# Side-chain replacements in a minibinder for a cytoplasmic protein

The target is a cytoplasmic protein, or possibly one domain of it.

Target sequence: MPYPDFVKSAQCLDNKRLGKQRVECLQILKALTIPDYGWKNHPIVKMWKGYESLLCIYGIKMSEEWIKRGYRDTMLNRYNSPLITNEEVIVLSKHIEPYPVLYPFWFGNKSFHLSHQSNLLRKDYAHYSKFFIDVPNDLPYQWYNPETKLFYTTK

Starting binder: SIEDRFFMALIQIVEFEDNEEEVIKIYQLAEKAFEELSDETKLELAEELLSMVEVTSDPDDSPEIRRERREARQLLEEARRELRRRRR

Backbone model:
């Protein structure tokens, strides 16, 4: 997530990353809600644990931008689809409540978002250099561990 | 599920397929396959993705890319095997 703003993040992504991110949001949600899902211990899943409604909003914004770019999307419908179990529908309804909205600790952390911008610059400099001005392209990608409450890198 | 296997593989393929047009085509084929719920279209998707996984192989790939490729191949092979079994 390059910005602490879902729409701004969607709008800056190249087509490859936007296509990936909209799919990832749904897969993370499944890992959080379905027992014995294979991705359950992945760092990205841990970072969203307890924030499933925000994750759904983020995924919806990714899918809306994908559609706006003229592409077919089936992810948007899955947040309200019976193909995602009744549990997922209940979770979405419960977590979309307008008050109080709690954000993950990593959301809005300047160093965290900067590291994600740096990673995107490494993936497509020509595209991302238009959005991320004066951002180094060599910052280690940051994760957040909610159990230890520490940011970390794997490099 | 077969759907989950495909989407997990697609997430990984983006990291080693450089051609944006090919990535978009694959996402669009996946959207069609799962909107139509057709096993034949899903089998076509599996064959196309497995071909891409092999064609994009590079001896200079990092250990991380090699692992992602191996995982994507395994997921797609399992999905293809299941889809072929259903045709019978």
């Amino acid at each position: 997530m390059p910005y602490p703003d879902f729409v701004k993040s969607a709008q800056c992504l190249d087509n490859k990353r936007l296509g990936k991110q909209r799919v990832e949001c749904l897969q993370i949600l499944k890992a959080l809600t379905i027992p014995d899902y294979g991705w359950k211990n992945h760092p990205i899943v841990k970072m969203w644990k307890g924030y499933e409604s925000l994750l759904c909003i983020y995924g919806i914004k990714m899918s809306e931008e994908w559609i706006k770019r003229g592409y077919r999307d089936t992810m948007l419908n899955r947040y309200n689809s019976p193909l995602i179990t009744n549990e997922e529908v209940i979770v979405l309804s419960k977590h979309i409540e307008p008050y109080p909205v709690l954000y993950p600790f990593w959301f809005g952390n300047k160093s965290f978002h900067l590291s994600h911008q740096s990673n995107l610059l490494r993936k497509d400099y020509a595209h991302y250099s238009k959005f991320f001005i004066d951002v180094p392209n060599d910052l280690p990608y940051q994760w957040y561990n909610p159990e230890t409450k520490l940011f970390y890198t794997t490099k | 599920s077969i759907e989950d296997r495909f989407f997990m593989a697609l997430i990984q393929i983006v990291e080693f397929e450089d051609n944006e047009e090919e990535v978009i085509k694959i996402y669009q084929l996946a959207e069609k396959a799962f909107e139509e719920l057709s096993d034949e279209t899903k089998l076509e998707l599996a064959e196309e993705l497995l071909s891409m996984v092999e064609v994009t192989s590079d001896p200079d790939d990092s250990p991380e890319i090699r692992r992602e490729r191996r995982e994507a191949r395994q997921l797609l092979e399992e999905a293809r095997r299941e889809l072929r079994r259903r045709r019978r």

All structures and effects on binding here are computed, not measured, and reflect how a structure prediction model scores the interface.

## The first two helices and their connecting loop

The first mutant combines E3->Y, I11->Q and E20->H, and is far inferior by the score to the starting design, our initial reference. Binder E3 loses the charge that paired with target R78, I11 gives up a hydrophobic side chain that lay against target K20, V23, E24 and Q27, and E20 had hydrogen-bonded to target N15. The mutant has no reliable placement, and any of these could be responsible.

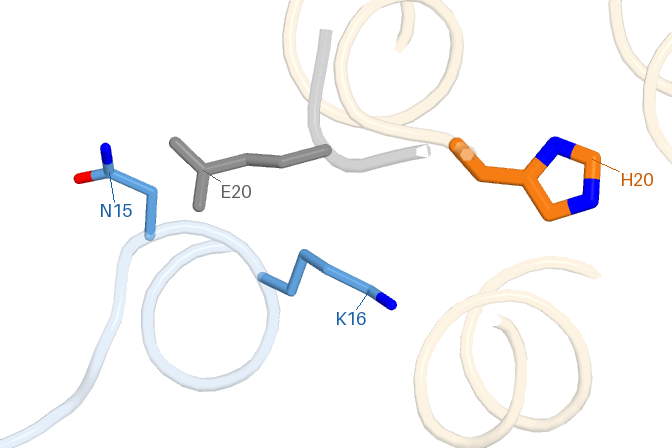
E20->H overlaid on the reference pose near target N15 and K16, with the old side chain gray, the new one orange and target residues blue. Throughout, dashed lines are the polar contacts of just the one model drawn; a bond that most other predictions lack is treated as absent in the text.

E17->W with I24->N also scores far below the reference, and the model cannot dock it confidently. Binder E17 held target K16 through a backbone hydrogen bond, while I24 rested on target N15 and Y71. A polar asparagine may suit that aromatic neighbor poorly.

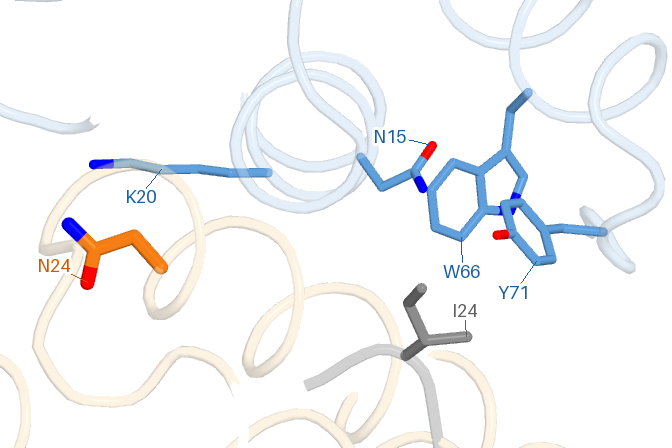
I24->N overlaid on the reference pose near target N15, K20, W66 and Y71.

## Helix 2, from target K16 to T74

With E31->D and L37->A, the design is superior by the score, and both replacements enter the reference. Binder D31 keeps the glutamate's contacts, including a salt bridge to target R22 and hydrogen bonds to T74. Binder position 37 has no steady contact either way. The shorter acid may fit more snugly, but the contacts do not settle why the pair helps.

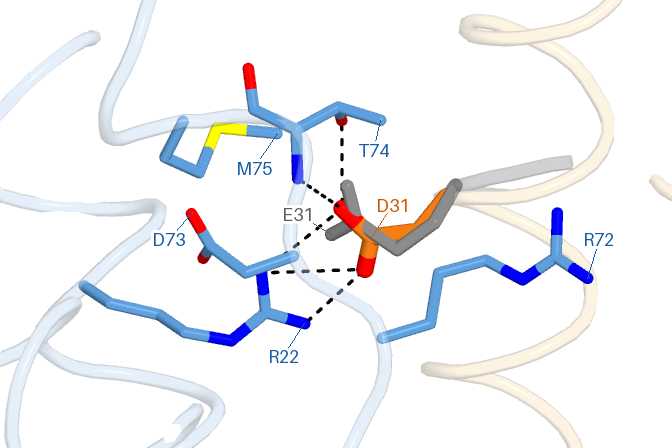
E31->D among target R22, R72, D73, T74 and M75.

The combination of E3->Q, E17->L and D31->Q is far inferior, with no dependable pose. All three remove a negative charge from a binder facing many lysines and arginines. Glutamine at 31 can still hydrogen-bond but cannot form the salt bridge to target R22, a plausible part of the cost.

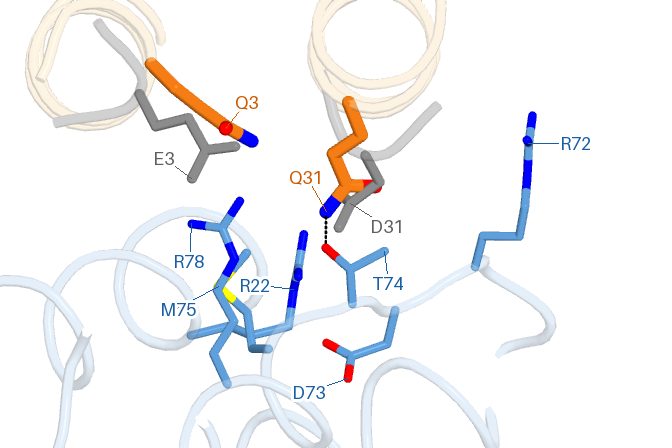
D31->Q and E3->Q with target R22, R72 to M75, and R78.

The score drops steeply for E20->A with Y27->K, and the placement is again uncertain. Alanine cannot offer E20's side-chain hydrogen bond to target N15. Binder Y27 lay against target K16, G19, K20 and W66, so lysine trades a broad ring for a positive charge in already positive surroundings.

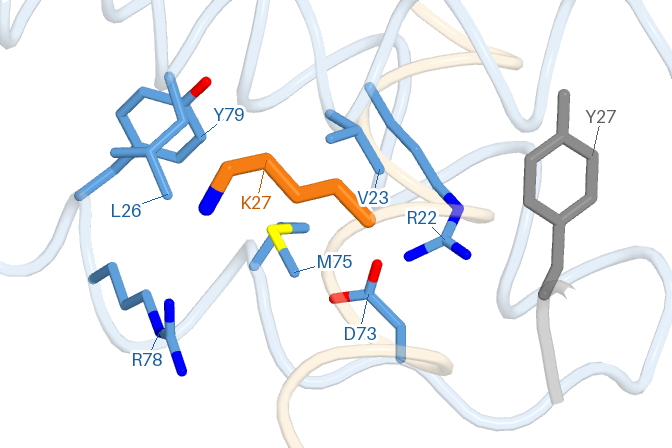
Y27->K overlaid on the reference pose, with target R22, V23, L26 and M75 among the residues shown.

## Around target W66 and Y71

M8->R, V14->A and I24->V together prove superior by the score, and all three are carried forward. Binder V24 keeps isoleucine's contacts with target N15 and Y71 and adds W66. A14 retains a backbone hydrogen bond to target K16 and now meets K20. Binder R8 only grazes target Q27, where methionine touched both Q27 and W39. The smaller side chains may let the helices seat better, though no replacement is isolated.

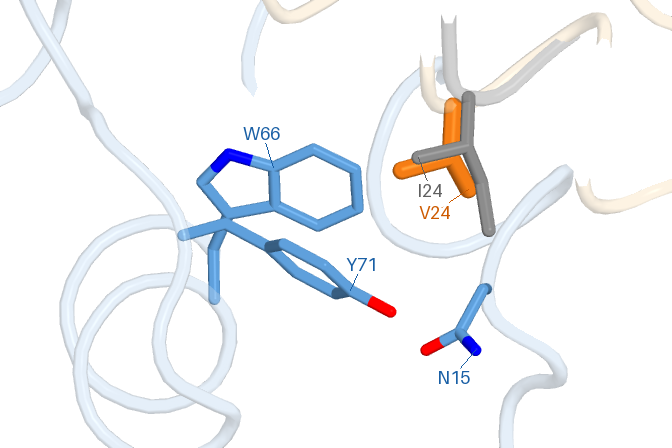
I24->V beside target N15, W66 and Y71.

Pairing K25->R with K32->E gives a far inferior score. Binder position 25 makes no steady contact, and position 32 touches target R72 as either residue, without a new salt bridge. Elsewhere, binder A14 loses its hydrogen bond to target K16, and Y27 leaves target W66. The local contacts do not explain so large a drop.

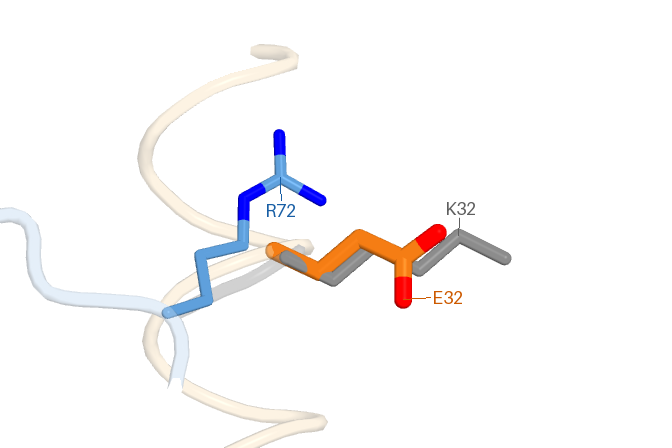
K32->E next to target R72.

A14->G plus Y27->F comes out far behind the reference. Binder F27 still lies on target G19 and W66, but lacks the hydroxyl. G14 only brushes target K16 and R17, losing alanine's backbone bond and its contact with K20. Glycine may also loosen the end of helix 1.

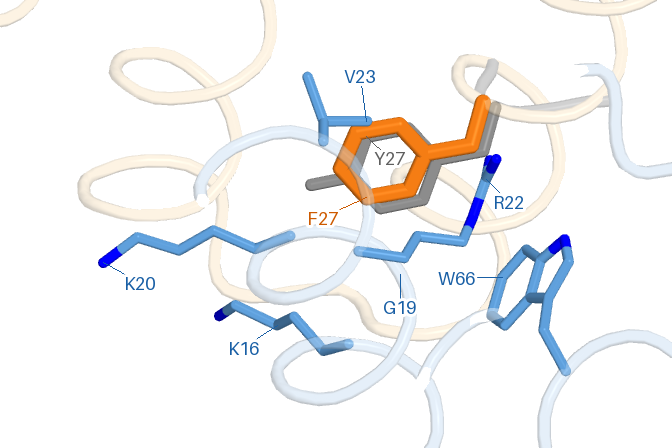
Y27->F among target K16, G19, K20, R22, V23 and W66.

For V23->A with V24->I, the result is far inferior by the score. Binder position 23 still touches target K16, and position 24 still touches target N15, W66 and Y71. Binder I11 and A14 each lose a contact, which hints at a small rearrangement but leaves the size of the loss unexplained.

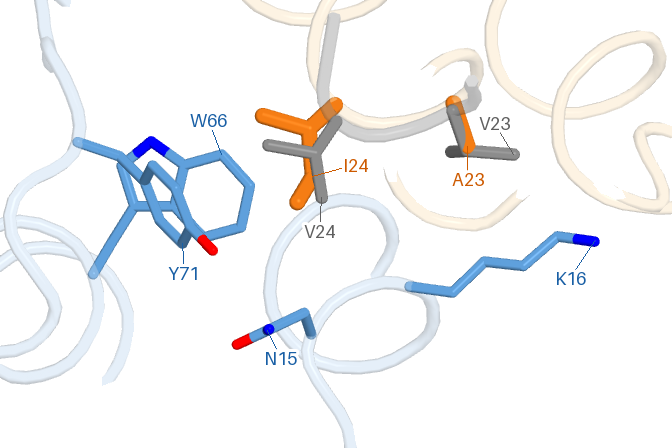
V24->I and V23->A with target N15, K16, W66 and Y71.

V23->A with V24->A is inferior to the reference, by a smaller margin. Binder A24 reaches target W66 and Y71 but no longer N15, and helix 1 exchanges salt bridges at target K30 and R78. Since both mutants share A23, alanine appears better tolerated than isoleucine at 24 in that background, perhaps because space is tight.

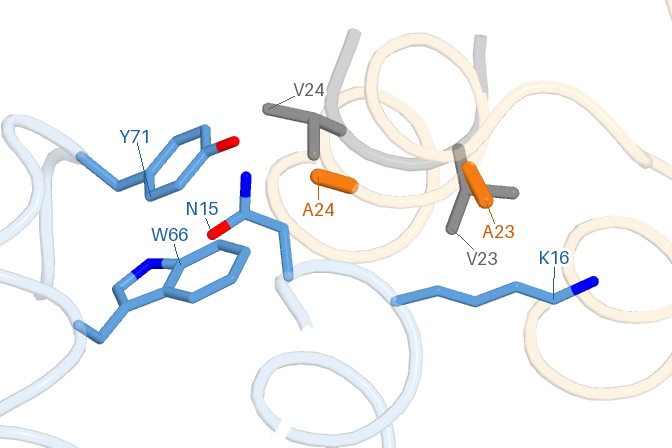
V24->A and V23->A with target N15, K16, W66 and Y71.

## Near target K30 and R78

The score rates D4->Y with R8->I as inferior. Binder Y4 spreads over target Y37, G38 and W39 but gives up aspartate's salt bridge to K30, while I8 makes no steady contact. The pose shifts, and binder E3 swaps target R78 for K30. The extra aromatic contact apparently does not make up for these changes.

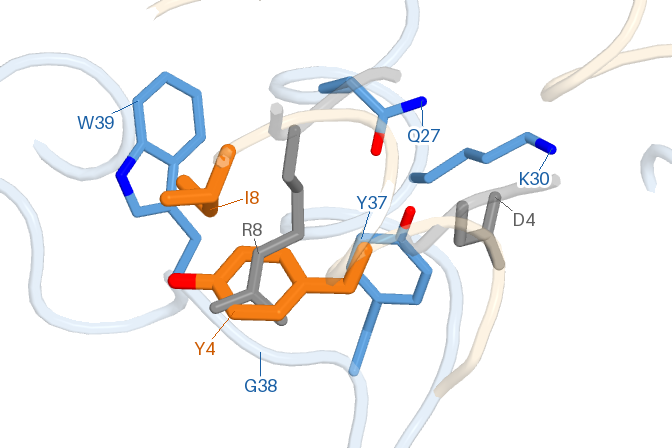
D4->Y and R8->I with target Q27, K30, Y37, G38 and W39.

E3->Y and E35->W make a far inferior mutant. Binder W35 finds plenty to touch in target L26, T74, M75 and R78, while Y3 hardly reaches target Y37. The original acids formed salt bridges, E3 to target R78 and E35 to target R72, and these may matter more than the added bulk.

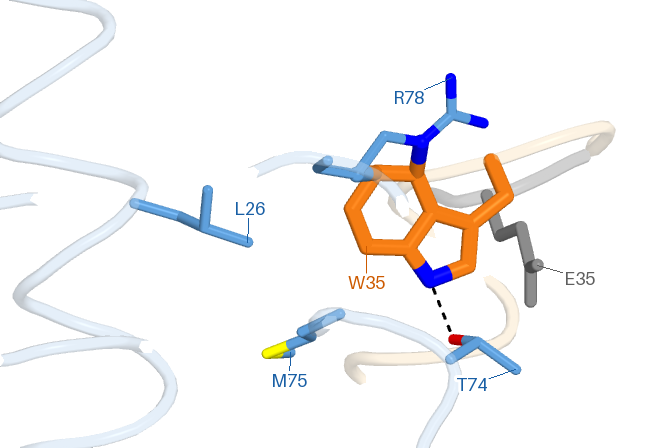
E35->W near target L26, T74, M75 and R78, with the old binder overlaid on the new pose.

A large fall in score follows F7->I, E20->L and D31->E, with no trustworthy pose. Binder F7 had spanned target V23, L26, Q27, M75 and R78, and leucine at 20 has no polar group to offer target N15. Glutamate at 31 docked well in the starting design, so it is unlikely to explain this alone.

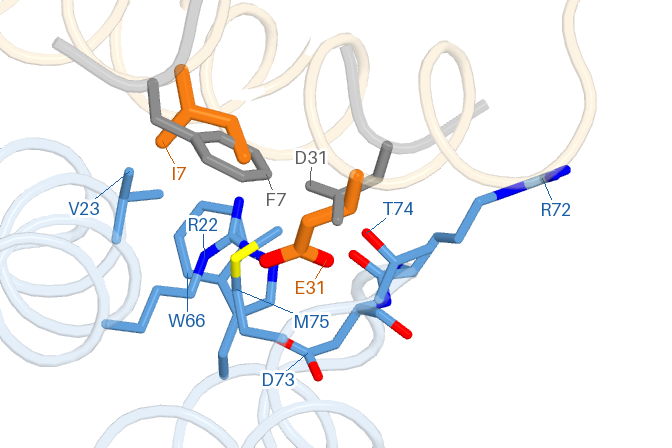
D31->E and F7->I overlaid on the reference pose near target R22, V23, T74 and M75.

F7->E with K42->Y is superior by the score and becomes the reference. Binder E7 gives up the ring's contacts with target L26 and M75, but stays against V23, hydrogen-bonds to Q27 and forms salt bridges with both K30 and R78. Binder E3 loses its own bridge to target R78. Position 42, in helix 3, has no steady target contact, so the new acid is the likelier contributor, though it is not tested alone.

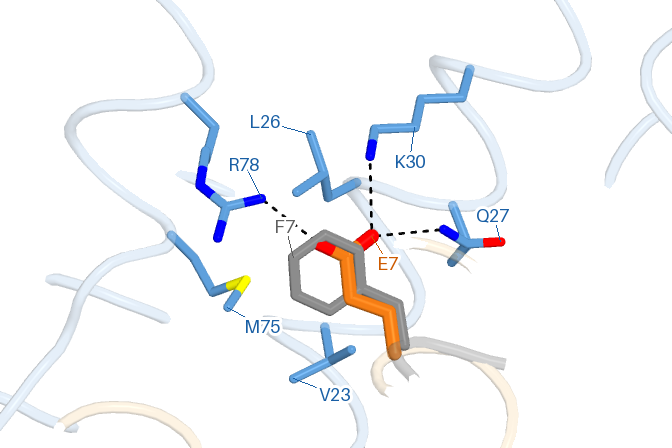
F7->E among target V23, L26, Q27, K30, M75 and R78.

## Along helix 2

Combining D31->S and K32->W leaves the design far inferior by the score. The binder adopts a different pose, in which neither position steadily touches the target. D31's links to target R22 and T74 disappear, as does K32's contact with target R72, consistent with this stretch anchoring the helix.

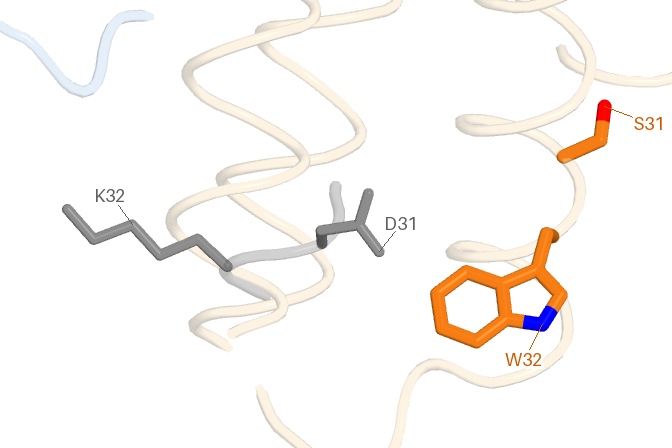
D31->S and K32->W, with the old binder overlaid on the new pose and no target residue close enough to show.

E20->L alongside V24->T scores as inferior. Binder L20 removes a like-charge pairing with target D14 and touches D14 and K16, but loses the hydrogen bond to N15's backbone. The more polar T24 keeps only target Y71 of valine's three partners. Binder E15 also loses its salt bridge to target R17.

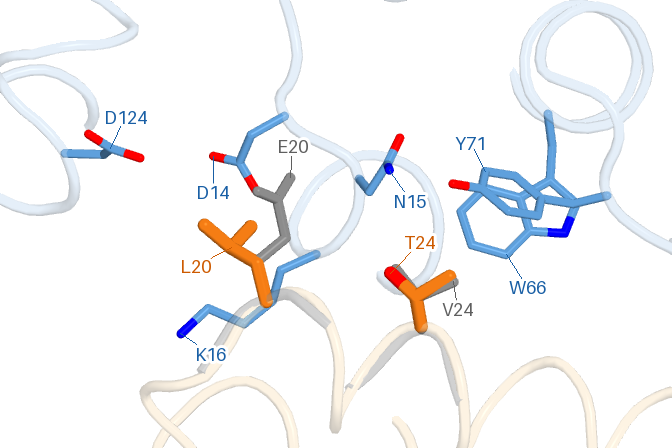
E20->L and V24->T with target D14, N15, K16, W66, Y71 and D124.

With E20->L and Q28->W, the score is far inferior. Binder L20 touches target N15 and K16 without a hydrogen bond, and the bridge to target R17 again disappears. Binder W28 still meets target R72 but loses glutamine's bond to its backbone and the contact with Y71. Binder V24 leaves target N15 and W66, suggesting that the large ring displaces its neighbors.

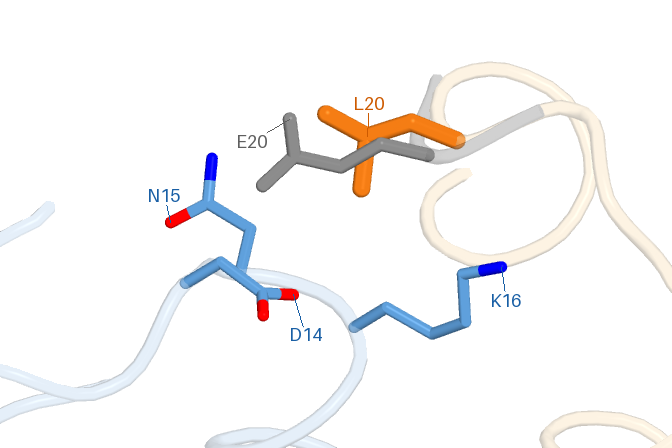
E20->L beside target D14, N15 and K16.

## The whole interface

The best design carries F7->E, M8->R, V14->A, I24->V, E31->D, L37->A and K42->Y. It is far superior to the start by the score, and its predicted interface is confident.

Final binder: SIEDRFERALIQIAEFEDNEEEVVKIYQLADKAFEEASDETYLELAEELLSMVEVTSDPDDSPEIRRERREARQLLEEARRELRRRRR

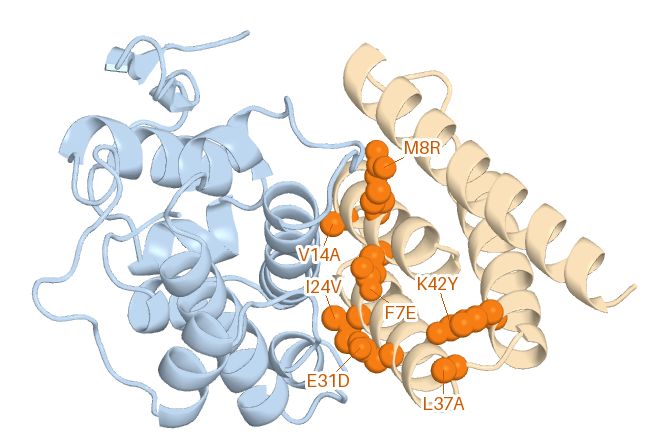
The final complex, with the target pale blue, the binder pale orange and side chains that differ from the start as orange spheres.

The predictions favor acids placed against this target's positive charges: binder D4 at target K30, E7 at K30 and R78, E15 at R17, K20 and K123, D31 at R22, and E35 at R72. Hydrogen bonds add precision, from binder E20 to target N15, Q28 to R72, and D31 to T74.

Between these, the preferred side chains fit closely: binder I11 against target V23, a small A14 by target K16 and K20, a compact V24 on target W66 and Y71, and Y27 over target G19.

The predictions argue against trading the acids at binder positions 4, 20, 31 and 35 for neutral residues, and against tryptophan at 28, glycine at 14 or polar residues at 24. Each was tried only alongside other replacements, so these are tendencies rather than isolated effects.